The target is the RNA polymerase sigma-70 region 2 domain-containing protein from Flavobacterium.

Target sequence: MYFFSENNEQFVKSFSGLSEILVKLKKGDASAYKILFDQYYDILCVYSVRYCDSYDMAQDIVQDIFVDFWNEKRYLKIEDSLGAYLHRAVRNNSVVEM

Starting nanobody binder, numbered sequentially along the chain: EVQLVESGGGLVQPGGSLRLSCAASGYTDSDDDYGWYRQAPGKGREFVAAILGGGKAVYADSVKGRFTISRDNSKNTVYLQMNSLRAEDTAVYYCAALDDDEVFTFYWGQGTQVTVSS

A model of the two together, with the target as the first chain:
């Protein structure tokens, strides 16, 4: 358990979480959208603060990213990873002169 | 890979102080962001504070002026100094780290209990 499973479990959990969510989103599963938001909203807010310097602003930015992601069905056009998409979206929308 | 171990929780009277520590081990980078979150019984997880790789600190409104986050890169340790504690600060406090490489990964500690009670 300690030597084999820990690294494999961590690696598998990291990839299968976002990959699995993306697959469900492409099938139109709205519960996958809620899972993505519940699990990654806070993480993305911390990442956004790196660029925008305000946690309140980060919350607005990330919330807008999730709304756009769902309304414009951005998940249908993701060919690489959902994680890469989210990082790019947060960085691009968080670059603000303060 | 990052492993996080919190310590410093305990029972304290209202108005008291506690200092939480989060020791990070494994591969770490001075550019990594660290944060503290908390969860009270029956409630969702709540953001408390974060310290970014460049040293900037960010706080939830509920703790501004009372809590201070800091880091000591030489010890790979993040601290949360909690002053003027109130009953509503009672929660399990979790340290978190964000690894922003190719795979978006968020590491969590096991948590430390803080109880503010007479």
């Amino acid at each position: 358990m300690y030597f084999f499973s820990e690294n494999n479990e961590q690696f598998v959990k990291s990839f299968s979480g976002l990959s699995e969510i993306l697959v469900k989103l492409k099938k139109g599963d709205a519960s996958a959208y809620k899972i993505l938001f519940d699990q990654y909203y806070d993480i993305l807010c911390v990442y956004s603060v790196r660029y925008c310097d305000s946690y309140d602003m980060a919350q607005d930015i990330v919330q807008d990213i999730f709304v756009d992601f769902w309304n414009e069905k951005r998940y249908l056009k993701i060919e690489d990873s959902l994680g890469a998409y989210l990082h790019r979206a947060v960085r691009n929308n968080s670059v603000v002169e303060m | 890979e990052v492993q996080l171990v919190e310590s410093g929780g305990g029972l304290v009277q209202p108005g008291g102080s506690l200092r939480l520590s989060c020791a990070a081990s494994g591969y770490t980078d001075s550019d990594d962001d660290y944060g503290w979150y908390r969860q009270a019984p029956g409630k969702g997880r709540e953001f408390v504070a974060a310290i970014l790789g460049g040293g900037k600190a960010v706080y939830a409104d509920s703790v501004k002026g009372r809590f201070t986050i800091s880091r000591d890169n030489s010890k790979n340790t993040v601290y949360l100094q909690m002053n003027s504690l109130r009953a509503e600060d009672t929660a399990v406090y979790y340290c978190a780290a964000l690894d922003d490489d190719e795979v978006f990964t968020f590491y969590w500690g096991q948590g430390t209990q803080v109880t503010v009670s007479s």

All structures and changes in binding described here are computed, and none has been measured.

What does Asp100→Ile, in the binder's CDR3 loop, do to the starting design?

Result: Predicted affinity is about the same, and the swap is not kept. Asp100 lies against target Tyr47 and forms a salt bridge with target Arg50, whereas isoleucine only rests against Arg50. The binder shifts and gains contacts with target Val46 and Asp53, which may compensate.

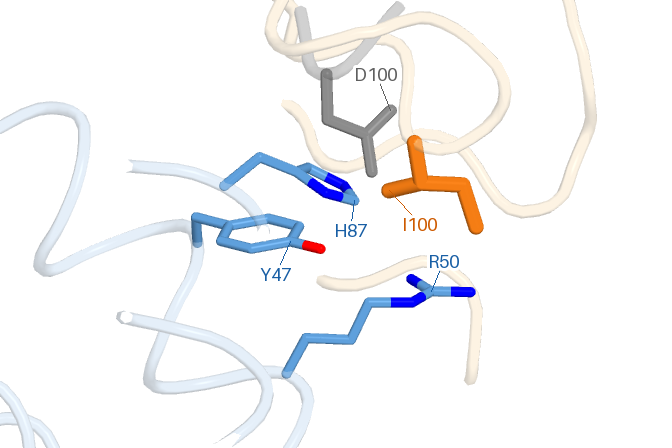
Asp100→Ile beside target Tyr47, Arg50 and His87, with the old side chain gray, the new one orange and target residues blue. These views use one predicted model apiece and draw its polar contacts as dashes; the description keeps to bonds found in a majority of the models.

How does Phe104→Gln, also in CDR3, compare with the start?

Result: It is predicted to be neutral and is set aside. The phenyl ring meets target Tyr40, Ile43, Leu44 and His87, while polar glutamine, in a shifted pose, retains only His87. The contacts do not explain why this loss is tolerated.

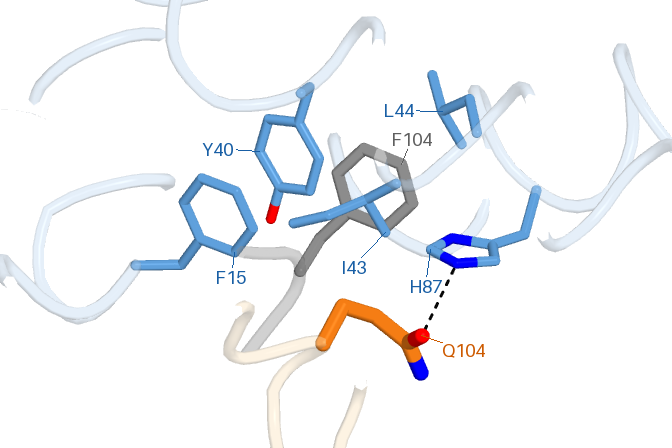
Phe104→Gln among target Tyr40, Ile43, Leu44 and His87.

What happens with Asp100→Gly?

Result: Predicted affinity holds level, so the start remains the best design so far. Glycine gives up the contacts with target Tyr47 and Arg50, but as the pose adjusts, binder Tyr37 hydrogen-bonds to the backbone of target Asp42 and binder Tyr107 reaches target Phe11. This position's salt bridge appears dispensable.

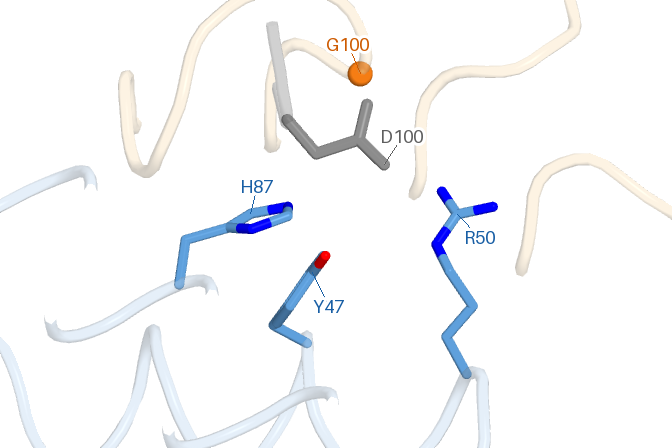
Asp100→Gly near target Tyr47, Arg50 and His87.

How does the CDR3 pair Glu102→Pro/Phe106→His fare?

Result: The variant is predicted to bind far more tightly and becomes the best design so far. Glu102 has no stable contact, while proline brushes target Gly83, Ala84 and His87. His106 preserves phenylalanine's packing against target Ile43, adds Tyr40, and uses its polar ring to hydrogen-bond to the backbone of target Gln39.

In the new pose, binder Asp33 meets target Val46, binder Tyr37 hydrogen-bonds to target Asp42 and Tyr55, and binder Asp100 loses its salt bridge. A stiffer loop and new hydrogen bonds may both help, but neither swap can be credited alone.

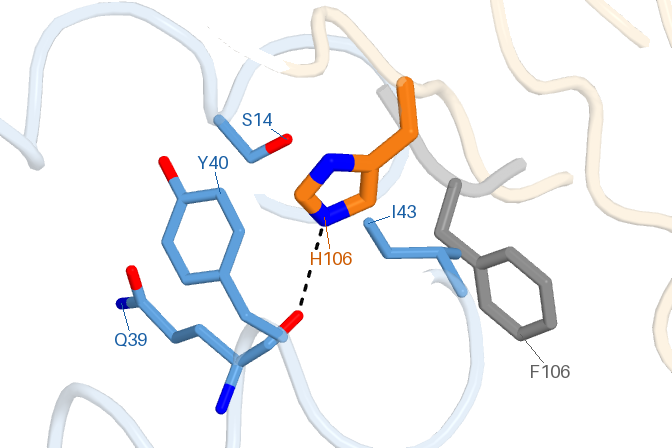
Phe106→His beside target Gln39, Tyr40 and Ile43.

With that pair in place, what does His106→Asn do?

Result: Predicted affinity falls sharply, and histidine stays. The variant has no reliably modelled pose, so its contacts are unknown. Asparagine can form hydrogen bonds, but it may lack the reach and flat surface that histidine offers target Gln39, Tyr40 and Ile43.

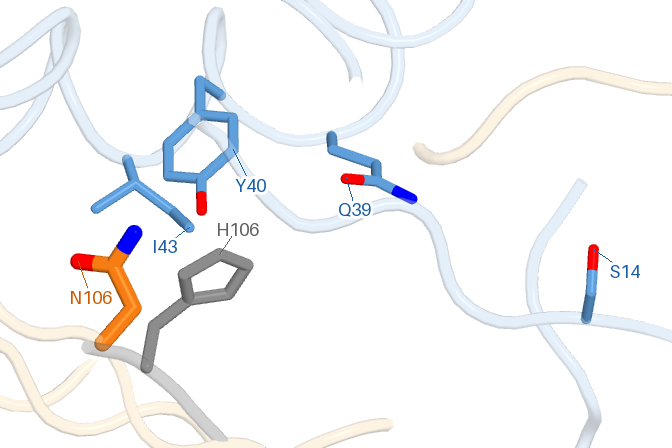
His106→Asn with target Gln39, Tyr40 and Ile43.

What is the effect of Tyr107→Asp in CDR3?

Result: It is predicted to be strongly deleterious and is dropped. Tyrosine only grazes target Lys13, yet with aspartate the binder cannot be placed confidently. So slight a contact does not explain the loss; the ring may instead support the binder's own loop.

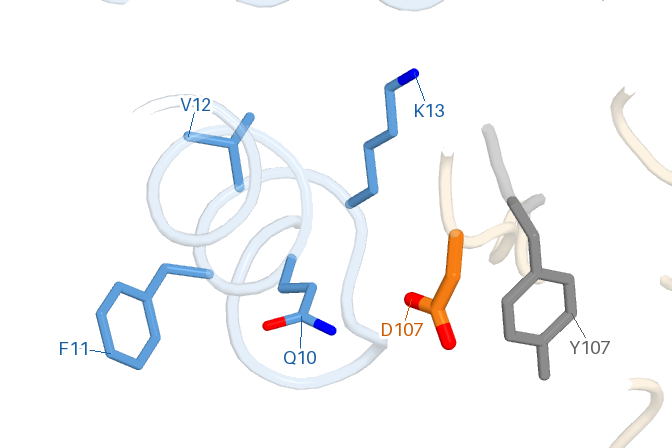
Tyr107→Asp near target Phe11, Val12 and Lys13.

How does Leu98→Trp, near the base of CDR3, affect binding?

Result: The variant is predicted to bind far more weakly, so leucine stays. Leucine sits against target Ile43 and Tyr47, and tryptophan trades Tyr47 for Val46. The binder also loses Asp33's contact with target Val46 and hydrogen bonds to target Tyr55 and Val49, suggesting that the bulky ring disturbs the surrounding fit.

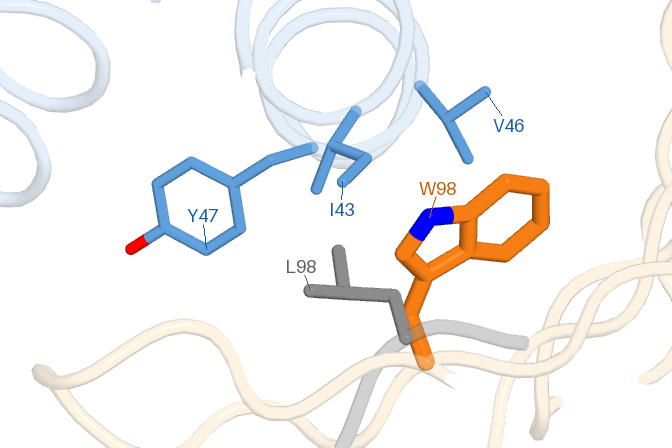
Leu98→Trp against target Ile43, Val46 and Tyr47.

What about Leu98→Tyr?

Result: Predicted affinity falls, and the swap is discarded. Tyrosine likewise exchanges target Tyr47 for Val46. Binder Ala50 gains contact with target Val46, but hydrogen bonds from binder Tyr37 to target Tyr55 and binder Asp101 to target His87 disappear. Both aromatic swaps suggest a site better shaped for leucine.

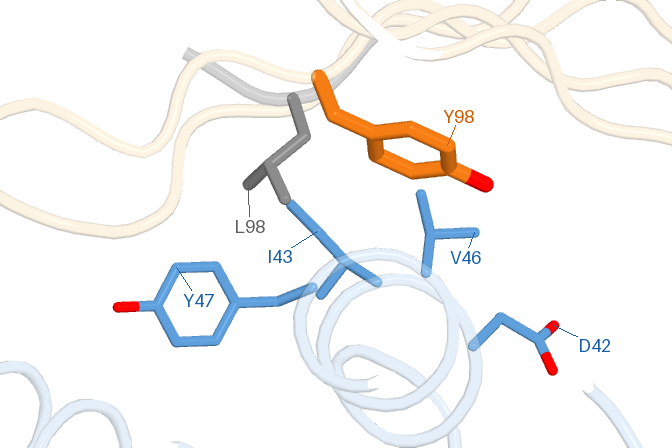
Leu98→Tyr with target Asp42, Ile43, Val46 and Tyr47.

What follows from Asp33→Val/Leu98→Lys, in CDR1 and CDR3?

Result: The pair is predicted to be highly deleterious and is not kept. No dependable pose emerges. Valine cannot reproduce Asp33's salt bridge with target Arg50, and lysine brings a charge to the position facing target Ile43 and Tyr47. Either or both could be responsible.

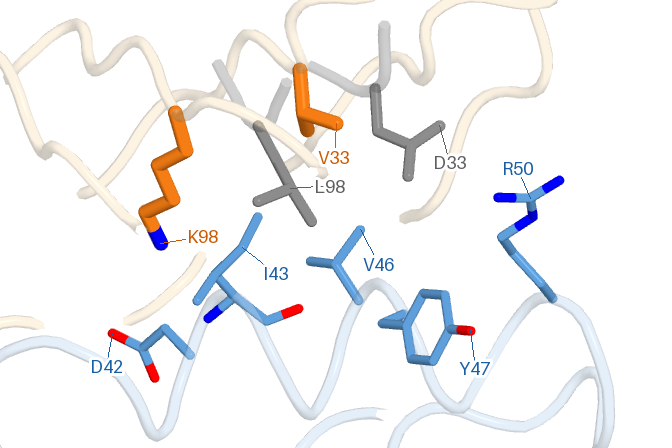
Asp33→Val/Leu98→Lys near target Ile43, Val46, Tyr47 and Arg50.

How does Asp31→Trp in CDR1 fare?

Result: Predicted affinity is essentially unchanged, and aspartate stays. Asp31 skims target Arg50, while tryptophan finds no lasting partner and binder Asp100 regains its salt bridge to that arginine. Position 31 seems too peripheral for a large ring to help.

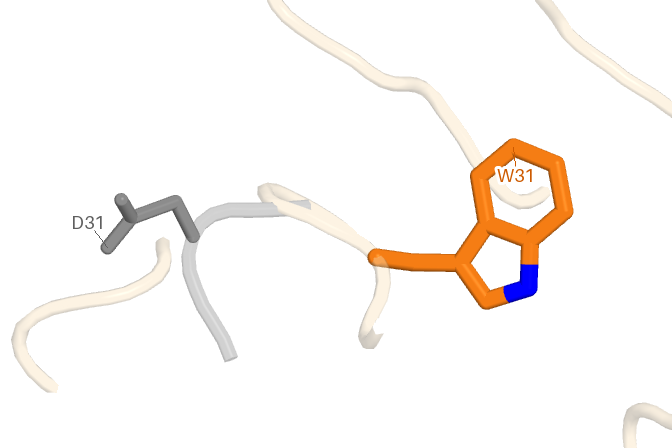
Asp31→Trp, with the old binder laid onto the new pose and no target residue close enough to draw.

What does Pro102→Val/Phe104→Leu do?

Result: Predicted affinity falls steeply, and neither swap is kept. Valine loses proline's light contacts. Phe104 by now touches target Tyr40, Ile43, Leu44, Tyr47, Leu86 and His87; the smaller leucine gains Gly83 but loses Ile43, Tyr47 and His87. The binder moves, shedding hydrogen bonds to target Val49 and His87. A looser loop and thinner packing are plausible causes that this variant cannot separate.

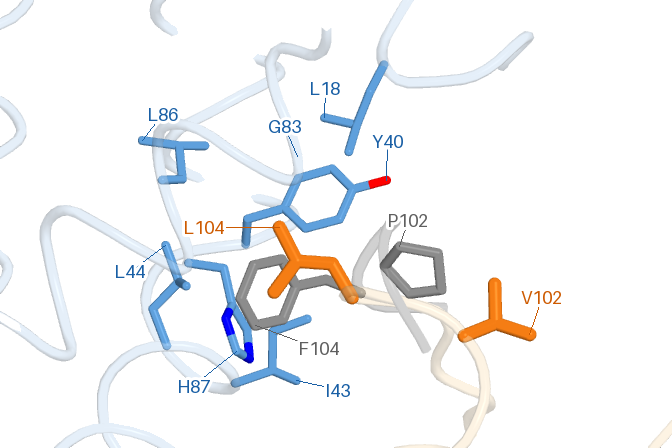
Pro102→Val/Phe104→Leu among target Tyr40, Leu44, Gly83, Leu86 and His87.

What is the effect of Asp33→Tyr?

Result: The variant is predicted to bind much more weakly and is dropped. Aspartate rests on target Val46 and pairs with Arg50, whereas tyrosine yields no trustworthy pose. Both variants lacking Asp33 fare badly, consistent with a preference for a small acidic side chain there.

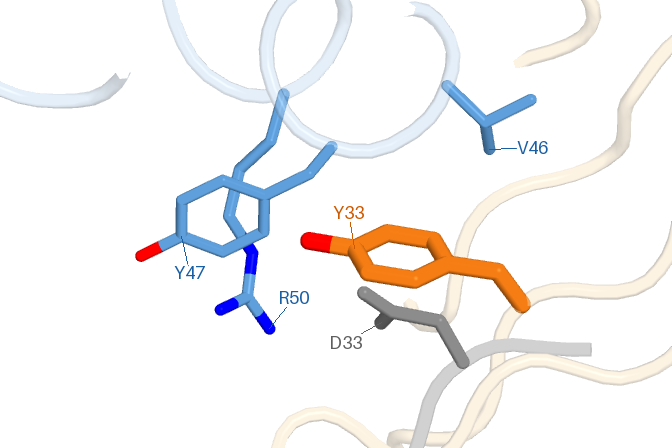
Asp33→Tyr beside target Val46, Tyr47 and Arg50.

How does Val58→His, in CDR2, affect binding?

Result: Predicted affinity rises, making this the best design so far. Valine contacts target Val49, and the longer histidine reaches both Val49 and Asp53. A polar ring plausibly suits this boundary between nonpolar and acidic surface. The pose also shifts: binder Leu98 gains target Val46, while binder Lys56 loses its hydrogen bond to target Val49 and binder Trp108 leaves target Phe11.

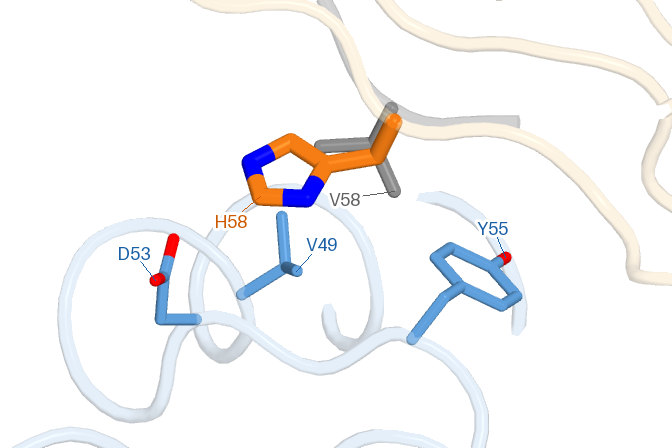
Val58→His with target Val49, Asp53 and Tyr55.

What happens with Thr105→Ser in CDR3?

Result: It is predicted to be deleterious, so threonine stays. Neither residue contacts the target steadily, but the pose changes and binder Phe104 leaves target Tyr40, Ile43 and Leu44. New contacts with target Asp38, Tyr47 and Gly83 apparently fail to compensate. Threonine's branched side chain may help hold the loop in shape.

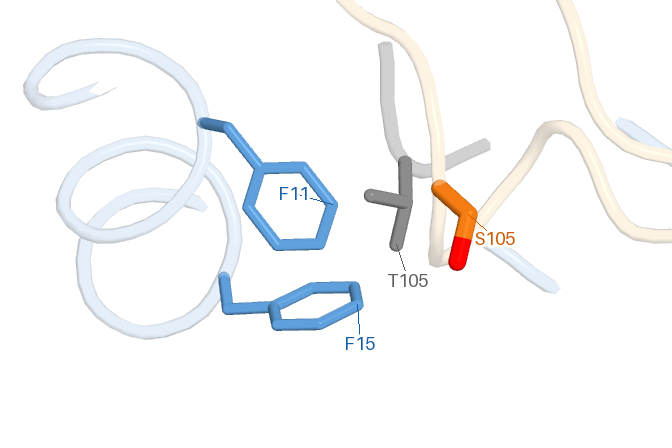
Thr105→Ser near target Phe11 and Phe15.

What does Val103→Asp do in the same loop?

Result: The swap is predicted to be beneficial and is carried forward. Like valine, aspartate lightly touches target Leu18 and Tyr40, and it also brushes Gly83. As the binder resettles, its Pro102 backbone gains a hydrogen bond to target His87 and its Leu98 leaves target Val46. With no salt bridge formed, the benefit may come from loop placement.

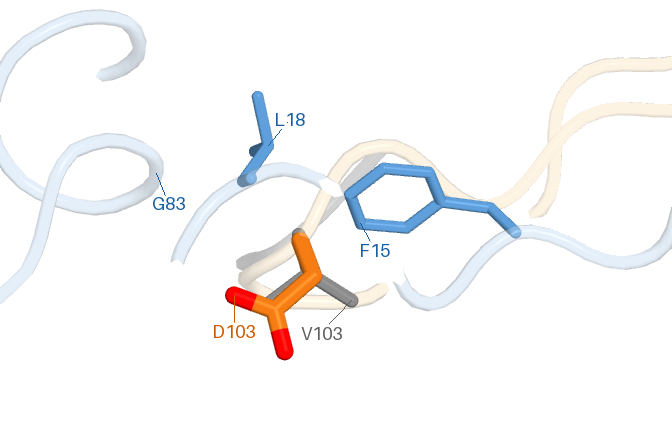
Val103→Asp near target Phe15, Leu18 and Gly83.

How does Asp100→Ile fare in this background?

Result: It is predicted to be neutral and is not adopted. Aspartate now has no stable contact, and isoleucine only grazes target Tyr47 and Arg50. Binder Trp108 gains target Asp42 while binder Pro102 loses its hydrogen bond, changes that may cancel.

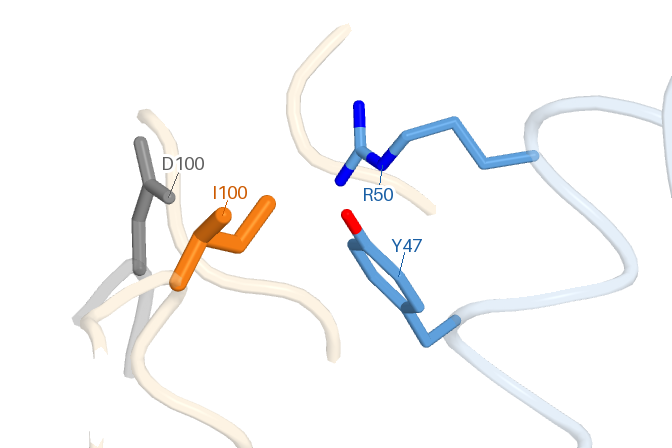
Asp100→Ile beside target Tyr47 and Arg50.

What is the effect of Asp101→Thr in CDR3?

Result: Predicted affinity stays about level, and aspartate is retained. Both residues hydrogen-bond to target His87 through the backbone, which probably explains why the side chain matters little.

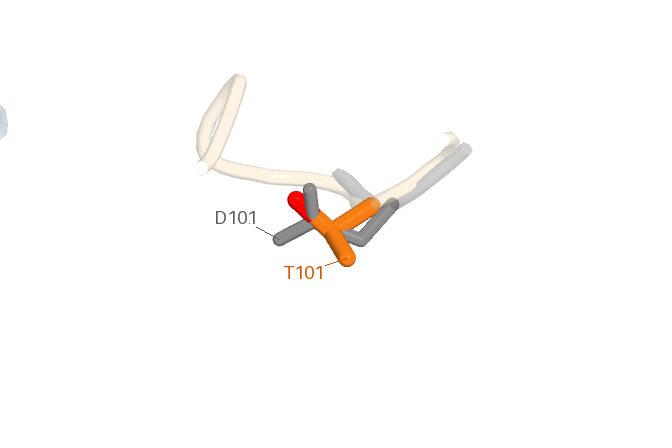
Asp101→Thr, with no target residue close enough to draw.

What about Ser30→Asp/Asp101→Thr?

Result: The pair is predicted to be neutral and is left out. Position 30, in CDR1, makes no lasting target contact with either side chain, and the backbone bond from binder position 101 to target His87 persists.

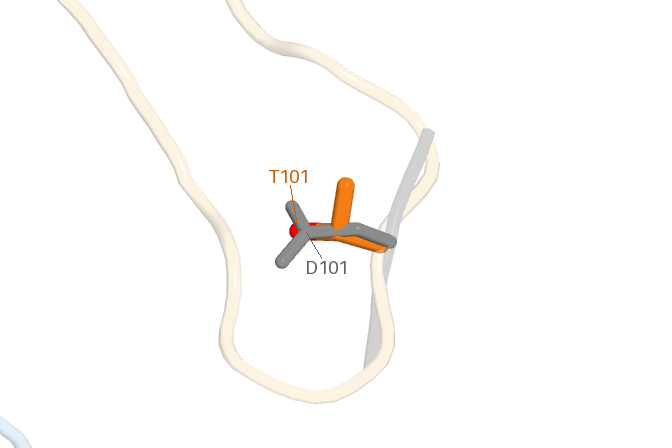
The Asp101→Thr swap of this pair, with no target residue near enough to show.

How does Pro102→Arg affect binding?

Result: The variant is predicted to bind about as tightly as the best design so far, so proline stays. Despite a shifted pose, arginine keeps the backbone hydrogen bond to target His87. Proline's rigidity therefore seems unnecessary, at least in this background.

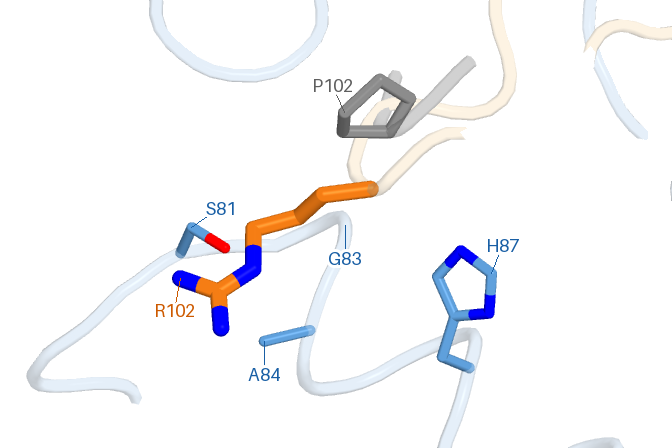
Pro102→Arg near target Ser81, Gly83, Ala84 and His87.

The best design overall carries Val58→His/Glu102→Pro/Val103→Asp/Phe106→His. It is predicted to bind far more tightly than the start, with a confidently modelled interface.

Final sequence: EVQLVESGGGLVQPGGSLRLSCAASGYTDSDDDYGWYRQAPGKGREFVAAILGGGKAHYADSVKGRFTISRDNSKNTVYLQMNSLRAEDTAVYYCAALDDDPDFTHYWGQGTQVTVSS

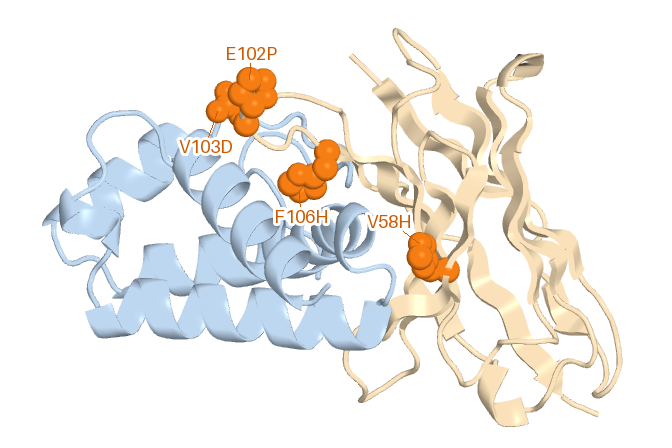
The final complex, with the target pale blue, the binder pale orange and side chains that differ from the start as orange spheres.

The predictions favor a binder whose CDR3 covers the target's nonpolar surface around Tyr40, Ile43, Leu44 and Tyr47. On the binder, that means leucine at 98, a ring able to hydrogen-bond at 106, and probably phenylalanine at 104, although glutamine is tolerated there in the starting design. Binder Thr105 and Asp103 appear to help position the loop. Positions 101 and 102 hold target His87 through their backbones and accept some side-chain variation.

Around this core, the favored binder has a small acid at 33 for target Arg50, histidine at 58 for target Val49 and Asp53, and Lys56 paired with that same aspartate. Its framework, never varied here, sets Tyr37 and Arg45 against target Asp42, and Tyr37 and Phe47 against target Tyr55.

The swaps tried at binder positions 30, 31 and 100 offer no predicted gain. The predictions argue against large aromatics at 33 or 98, asparagine at 106, and the pairs Asp33→Val/Leu98→Lys and Pro102→Val/Phe104→Leu. They also disfavor serine at 105 and aspartate at 107, even though the original residues there make little contact with the target.